Cobalamin B12-binding domain protein from Acinetobacter: a minibinder design review

The residue that defines this site is a tryptophan on a target helix, a broad aromatic surface with polar loop residues on one side and a greasy helical face on the other. It belongs to a cobalamin B12-binding domain-containing protein from Acinetobacter, and the binder is an 81-residue minibinder.

Target sequence: MKAIVCTIPSDSHSWNLVFMSLFLQDHGYDVVNLGACTPISSILQEIYRNRPDLILVSTVNGHGYIEGVDIAKKLKNNNATKNIKLVIGGKVGVSGDENIKHLEVLVNSGFDGVFIENSTSDGLNEFILFLESISKEINVA

Starting binder sequence: SFKSKLRKILKNLTEEEFEEFLRIFRRGARKYLKMINDGASDKELIKLARKTIKELEVFFGDDPTPNQINTLFKIFIRQEQ

Co-folded model of the target and the binder:
Amino acid sequence: MKAIVCTIPSDSHSWNLVFMSLFLQDHGYDVVNLGACTPISSILQEIYRNRPDLILVSTVNGHGYIEGVDIAKKLKNNNATKNIKLVIGGKVGVSGDENIKHLEVLVNSGFDGVFIENSTSDGLNEFILFLESISKEINVA
Amino acid sequence: SFKSKLRKILKNLTEEEFEEFLRIFRRGARKYLKMINDGASDKELIKLARKTIKELEVFFGDDPTPNQINTLFKIFIRQEQ
Repeated sequence: MKAIVCTIPSDSHSWNLVFMSLFLQDHGYDVVNLGACTPISSILQEIYRNRPDLILVSTVNGHGYIEGVDIAKKLKNNNATKNIKLVIGGKVGVSGDENIKHLEVLVNSGFDGVFIENSTSDGLNEFILFLESISKEINVA
Repeated sequence: SFKSKLRKILKNLTEEEFEEFLRIFRRGARKYLKMINDGASDKELIKLARKTIKELEVFFGDDPTPNQINTLFKIFIRQEQ
């Protein structure tokens, strides 16, 4: 199984990408890490070069609820990319209480999974369950 | 191998930077394993993680969390066995 790990254009953090890349590799994925400040065009270019089974947007600067929507809309409005599993995780907003509202916005924009870090959870357990569900779907196909 | 998987994720580092990163990381992971076997507390494991983070700062413009580093140590140890 193949995964792209990327972030939003405004997020210069690197370690969340390194961590999630190695985490996905440990779960059997062949991972391409696109690096900090990922332009949406770089995501599209990598999709066309080597179509992934999963795209993970990992972001921690609090702008994910805006820039993540832009990514989802572009990928879901394109017949070549709309069926690729698309997920977002990390700190998508600046306030934990607002994260429920951001979750709705992100799901409605087309994310197949939203795994939000908060004061009591890093979201990894939910992400593991999602990875297991994708693996069953791909292996049947 | 873990080394080849890590190289693929850290492809933006030069070969010299990658070898130094790996040297620091492996030293930290070996210390982590010894401390777990000796019954170290969570506070002691966080202290090791923070020391490792300081050594790794030269390679990136940001820092991992102590939990992220300790999770990566666990992954490394499992894969090296």

The tryptophan is target Trp15. Beside it lie His13 and Ser14 in a loop, then Val18, Phe19, Leu22 and Phe23 along the helix, with Gln25 and Asp26 further on and Asn33 on a neighboring strand. In the starting binder, Phe21, Leu56, Phe60, Pro64 and Ile69 all rested on Trp15, while the side chain of Asp62 hydrogen-bonded to the backbone of Ser14 and Trp15. Ile9 covered Val18, Ser21, Leu22 and Gln25; Leu72 sat on Phe19 and Leu22; Arg78 formed a salt bridge with Asp26. Structures and effects alike were computed, by comparing interfaces as a structure prediction model scored them, and nothing was measured. Each mutant was built on the incumbent, the best design so far.

Trial 1. Under I9Y + D38E + D63E, predicted affinity for the target went far down, and the incumbent stayed. On helix 1, Tyr9 kept all of Ile9's contacts and added Val31 and Asn33, with hydrogen bonds to Gln25 and the backbone of Val31. Residue 38 touched nothing before or after, and Glu63 lost Asp63's slight contact with Trp15. Binder Leu6 and Leu56 also came away from Leu22 and Trp15. The richer contacts at position 9 do not explain the drop.

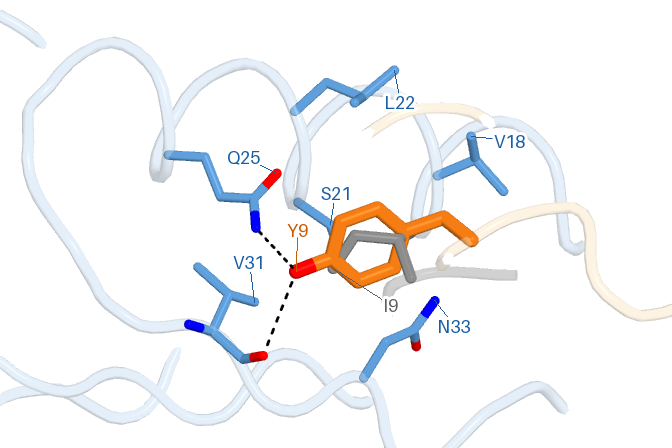
Close-up of I9Y, with the old side chain in gray, the new one in orange and target residues, including Val18, Leu22, Gln25 and Asn33, in blue. The close-ups each come from a single predicted structure, whose polar contacts are dashed; only those that persist from model to model count as bonds in the text.

Trial 2. On the matter of I9M + F60A + D62F, binding was predicted to suffer, so none of the three was kept. Met9 still met Val18, Ser21 and Leu22 but not Gln25. On helix 3, Ala60 lost Phe60's contacts with Trp15 and Val18. In the following loop, Phe62 touched Trp15 but gave up His13, Ser14 and both backbone hydrogen bonds. A likely factor is size: alanine is too small to replace a ring against Trp15.

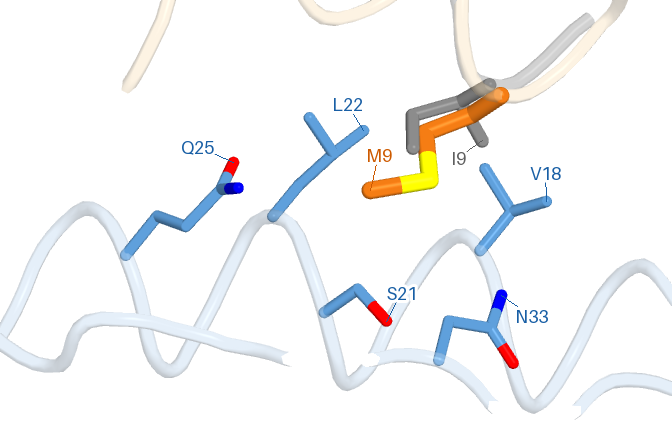
Close-up of I9M, with the old binder laid onto the new pose, beside target Val18, Ser21, Leu22, Gln25 and Asn33.

Trial 3. I9Q + F21G + L72N on the binder: predicted binding was far down versus the incumbent, which remained in place. The model gave no reliable placement for this mutant, so its new contacts are unknown. What was at stake is clearer: Ile9's patch around Leu22, Phe21's contact with Trp15 from helix 2, and Leu72's contacts with Phe19 and Leu22 from helix 4. Glycine has no side chain with which to cover Trp15, which may have contributed.

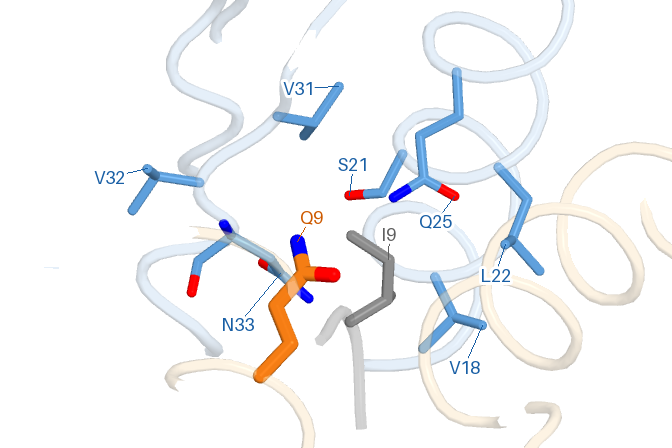
Close-up of I9Q, with the mutant laid onto the earlier design's pose, near target Val18, Leu22, Gln25 and Asn33.

Trial 4. The F60L + Q68Y + R78E mutant was predicted to bind the target worse, and the incumbent was retained. Leu60 held Trp15 and Val18 and added Ser14. Tyr68, on helix 4, kept Phe19 and gained Trp15, Asn16, Val60 and a hydrogen bond to Glu117. Glu78 lost the salt bridge with Asp26, though binder Lys5 formed one there as the whole pose shifted. Placing a negative charge near Asp26 probably invited repulsion.

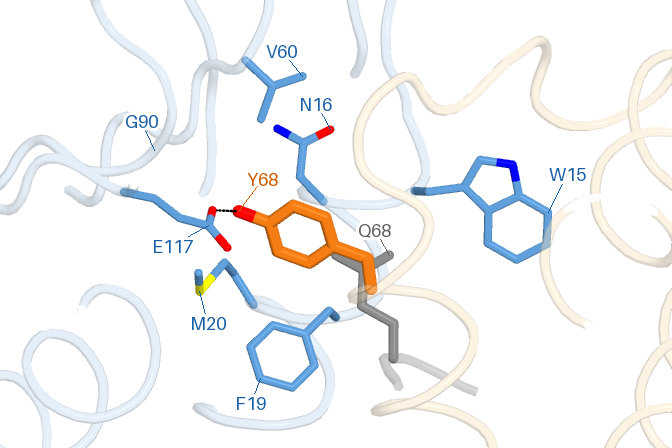
Close-up of Q68Y, with target Trp15, Asn16, Phe19, Val60 and Glu117 among the residues drawn.

Trial 5. P64V + Q68F + I75R left the binder's predicted hold on the target far looser than the incumbent's, and nothing was carried forward. Pro64 had rested on Trp15, Gln68 on Phe19 and Ile75 on Asp26, but the mutant's own pose was too uncertain to show what replaced them. Arginine at 75 could in principle pair with Asp26, so charge matching alone did not foretell the result, and the contacts leave it unexplained.

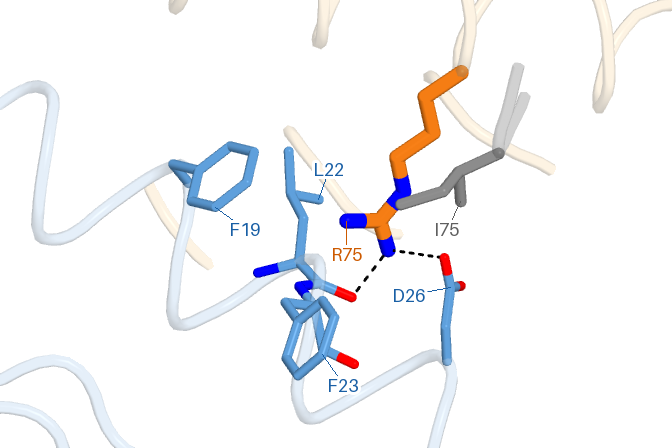
Close-up of I75R, with target Phe19, Leu22, Phe23 and Asp26.

Trial 6. Under F21L + L72N + I75V, predicted affinity fell far below the incumbent's, and all three mutations were dropped. Again the new arrangement could not be trusted. The old one had Phe21 on Trp15, Leu72 on Phe19 and Leu22, and Ile75 on Asp26. Asparagine's polar amide is a poor match for the nonpolar pair Phe19 and Leu22, a plausible part of the loss.

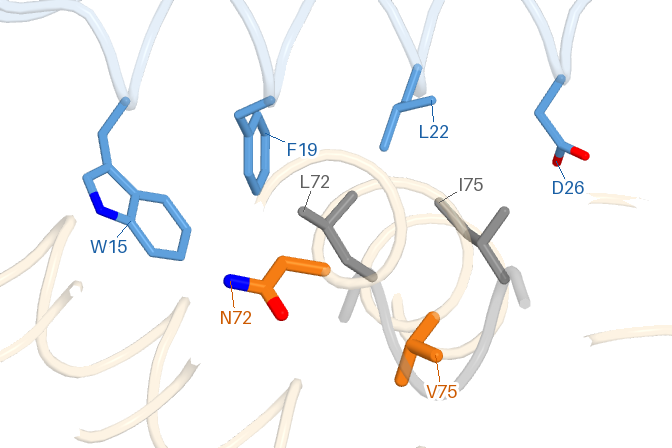
Close-up of L72N and I75V, with target Trp15, Phe19, Leu22 and Asp26.

Trial 7. On the matter of F60Y + D62E + P64M, binding was predicted to improve, and this mutant became the new incumbent, carrying all three mutations forward. Tyr60 kept Trp15 and Val18, and Met64 kept Trp15. Glu62 showed no steady contact in this pose, in contrast to Asp62. On helix 4, Gln68 gained a hydrogen bond to Trp15, Thr71 reached Phe23 and Leu72 reached Trp15, while Leu56 left Trp15. Tyrosine preserves the aromatic ring and adds a polar hydroxyl, which may suit this mixed surface, but the three changes cannot be separated.

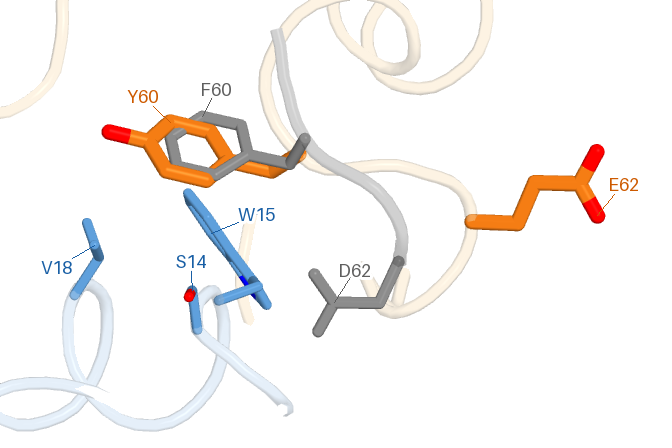
Close-up of D62E and F60Y, with the old binder laid onto the new pose, beside target Ser14, Trp15 and Val18.

Trial 8. D63G + L72I + I75L on the binder: predicted binding was far down versus the incumbent, which was kept. Asp63 had touched Trp15, Leu72 had covered Trp15, Phe19 and Leu22, and Ile75 had met Asp26. No dependable pose emerged to show their replacements. Leucine and isoleucine are equally greasy and differ only in shape, so side-chain shape on helix 4 may matter, though D63G could equally be involved.

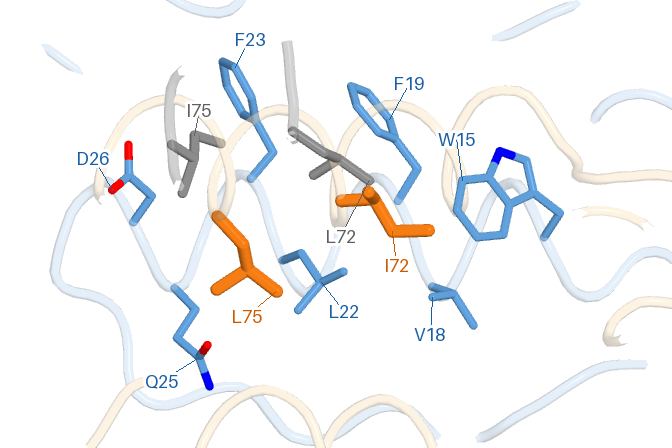
Close-up of L72I and I75L, with the mutant laid onto the earlier design's pose, near target Trp15, Phe19, Leu22 and Asp26.

Trial 9. The M64R + Q68Y + L72M mutant was predicted to bind the target far worse, and the incumbent stood. Before the change, Met64 rested on Trp15, Gln68 touched Phe19 and hydrogen-bonded to Trp15, and Leu72 spanned Trp15, Phe19 and Leu22. The replacements could not be placed with confidence. One possible cause is the charge that arginine brought to a spot where a nonpolar side chain had met Trp15.

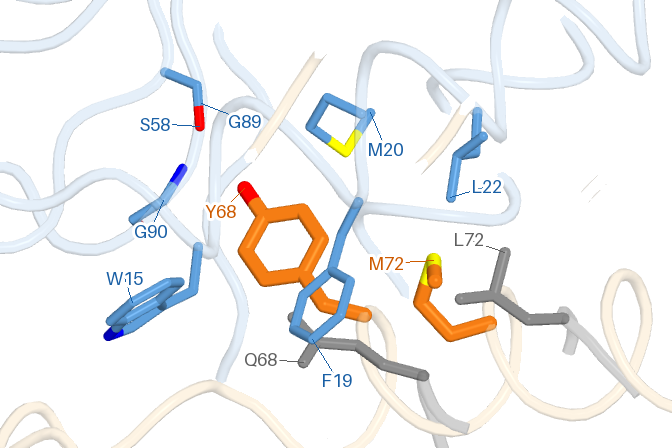
Close-up of Q68Y and L72M, with target Trp15, Phe19, Met20 and Leu22 among the residues drawn.

Trial 10. I69W + L72K + R78M left the predicted hold on the target far looser than before, so the incumbent was unchanged. All three positions lie on helix 4, where Ile69 had met Trp15, Leu72 its three nonpolar neighbors, and Arg78 the acid Asp26. The new pose was unreliable. Methionine carries no charge and cannot form a salt bridge with Asp26, which probably hurt.

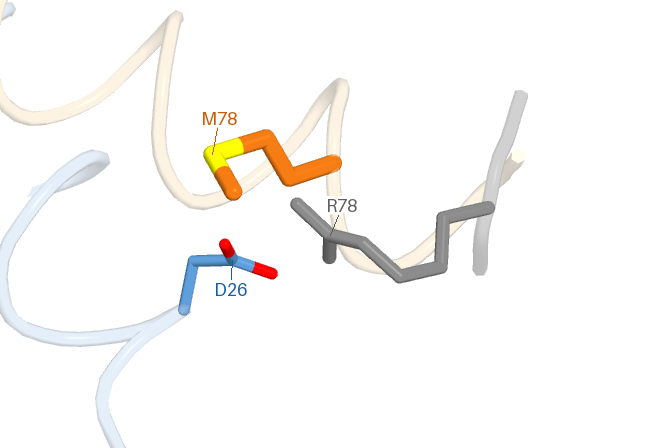
Close-up of R78M, with the mutant laid onto the earlier design's pose, beside target Asp26.

Trial 11. Under I9T + Y60I + Q68Y, predicted affinity went far down, and none of these mutations survived. Thr9 touched only Val18, where Ile9 had also covered Ser21, Leu22, Gln25 and Val31. Ile60 kept Trp15 but lost Val18. Tyr68 gave up its hydrogen bond to Trp15, yet gained Asn16, Met20, Leu124 and a hydrogen bond to Glu117. Threonine's smaller side chain is a reasonable explanation for the shrunken patch at position 9.

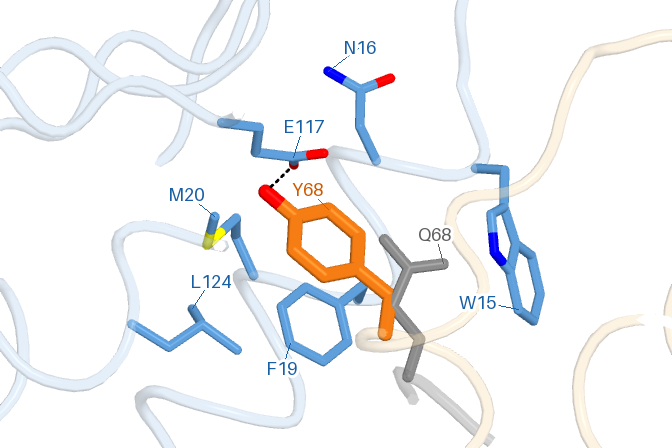
Close-up of Q68Y, with target Trp15, Asn16, Phe19, Met20, Glu117 and Leu124.

Trial 12. On the matter of K5E + Y60F + D63E, binding was predicted to suffer, and the incumbent held its place. Glu5 improved on Lys5's faint contact with Gln25, adding a hydrogen bond. Phe60 matched Tyr60's contacts with Trp15 and Val18, while Glu63 only grazed Trp15, where Asp63 had rested more fully. Phenylalanine lacks tyrosine's hydroxyl, which is one candidate cause, but the contacts account for little of the decline.

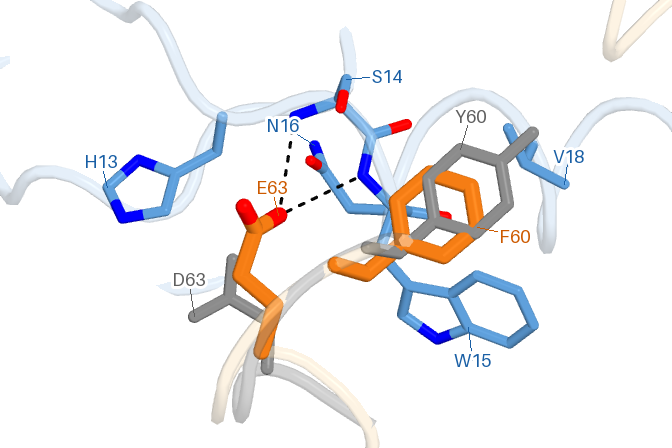
Close-up of Y60F and D63E, with target His13, Ser14, Trp15, Asn16 and Val18.

Trial 13. Y60L + D63N + R78K on the binder: predicted binding was far down versus the incumbent, which was retained. Leu60 lost Val18 but stayed on Trp15, and Asn63 made only marginal contact there. Lys78 preserved the salt bridge with Asp26. The pose shifted, and binder Phe21 came off Trp15. Leucine offers no aromatic ring to Trp15, a likely contributor.

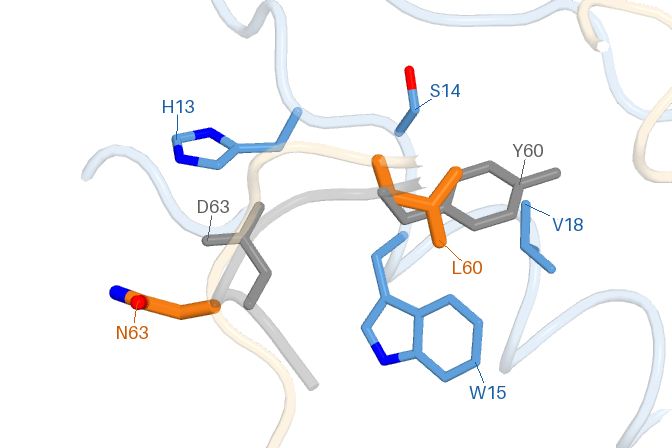
Close-up of Y60L and D63N, with target His13, Ser14, Trp15 and Val18.

Trial 14. The L6R + F21E + Q68Y mutant was predicted to bind the target far worse, and was set aside. Arg6 still touched Leu22, as Leu6 had. Glu21 made no steady contact, leaving Trp15 without Phe21's ring. Tyr68 kept Phe19 but lost the hydrogen bond to Trp15, and Asn67 lost one to Asp122. Swapping an aromatic side chain for a charged one at 21 is a probable cause.

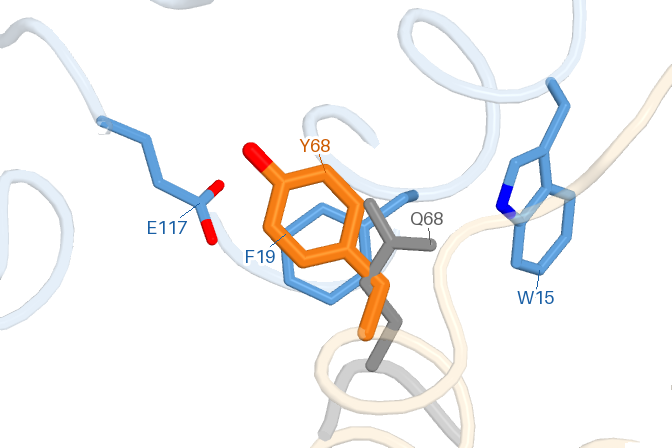
Close-up of Q68Y, with target Trp15, Phe19 and Glu117.

Trial 15. I9Q + F59I + D63E left the binder's predicted hold on the target tighter than the incumbent's, and the mutant took over with all three mutations. Gln9 kept Val18, Ser21 and Leu22, gave up Gln25 and Val31, and gained a hydrogen bond to Asn33. Residue 59 made no steady contact in either form, and Glu63 barely met Trp15. Tyr60 and Glu62 each gained a hydrogen bond to Ser14, although Tyr60 left Val18, Leu6 left Leu22 and Ile69 left Trp15. A polar amide suits Asn33, which may have helped.

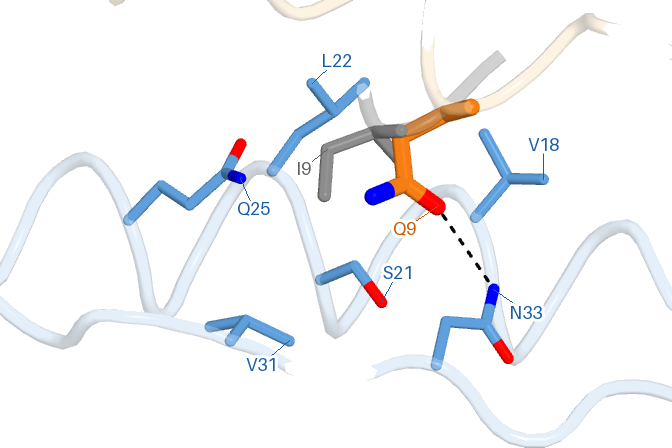
Close-up of I9Q, with target Val18, Ser21, Leu22, Gln25, Val31 and Asn33.

Trial 16. Under S4K + D38E + E62D, predicted affinity held about steady, and the incumbent was kept. Residues 4 and 38 had no steady contact before or after. Asp62 kept His13, Trp15 and the hydrogen bonds to the backbone of Ser14 and Trp15, but lost Glu62's further contacts with Ser14. Lys5 gained Gln25 and Ile75 gained Phe23. Both acids carry the same negative charge, which may be why the swap was tolerated.

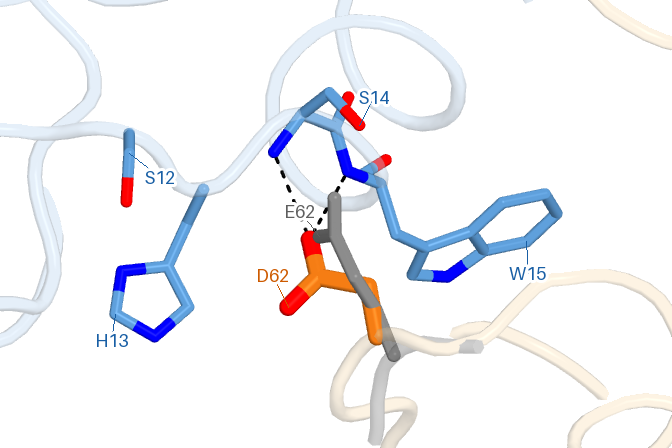
Close-up of E62D, with target Ser12, His13, Ser14 and Trp15.

Trial 17. On the matter of L10V + Q68E + Q79H, binding was predicted to be about unaffected, and the incumbent was not replaced. Val10 still rested on Val18, Glu68 kept Phe19 and the hydrogen bond to Trp15, and His79 kept its hydrogen bond to Asp26. Preserved contacts at all three positions plausibly explain the even result.

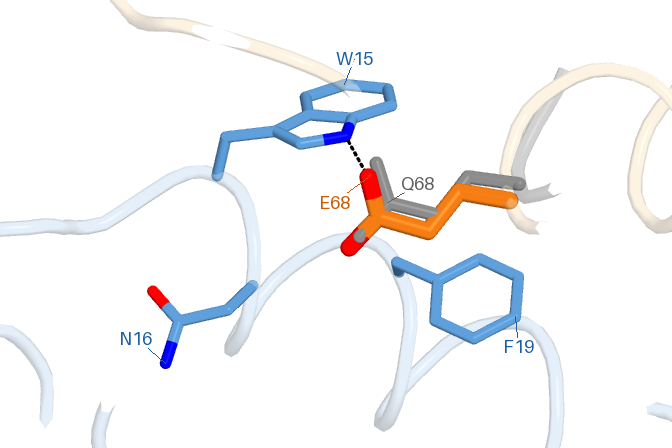
Close-up of Q68E, with target Trp15, Asn16 and Phe19.

The best design overall was therefore the trial 15 mutant, which differs from the start by I9Q + F59I + F60Y + D62E + D63E + P64M and was predicted to bind far better than it.

Final binder sequence: SFKSKLRKQLKNLTEEEFEEFLRIFRRGARKYLKMINDGASDKELIKLARKTIKELEVIYGEEMTPNQINTLFKIFIRQEQ

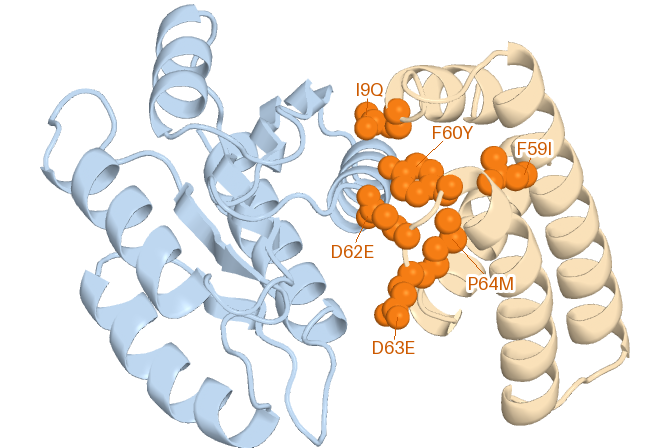
The whole final complex, with the target in pale blue, the binder in pale orange and the side chains that differ from the start as orange spheres.

What this target wants from a binder, according to the predictions, is an aromatic cover for Trp15 with polar partners at its edges. Mutations always came in threes, so each lesson about a single position is provisional. The predictions favor Phe21 as it is, since glycine, leucine and glutamate all appeared in much weaker mutants. They favor tyrosine at 60 over alanine, leucine, isoleucine or phenylalanine, and an acid at 62 to bond with the Ser14 and Trp15 backbone. At 64, methionine fared better than valine or arginine in their respective sets.

On helix 4, the predictions favor leaving Leu72 and Ile75 alone, because every substitution there, even a greasy one, came with a large loss. Position 68 favors glutamine or glutamate; tyrosine and phenylalanine appeared only in weaker mutants, even when tyrosine gained contacts. Arg78 is best kept opposite Asp26, since even lysine, which held the salt bridge, came with a large loss.

At position 9, the predictions favor a side chain long enough to cover Val18 and Leu22 and polar enough to reach Asn33. Glutamine did this in the best design, though it also appeared in a failed set alongside F21G and L72N. The main things to avoid are shrinking or charging the residues that cover Trp15, and treating added contacts as proof of a better binder.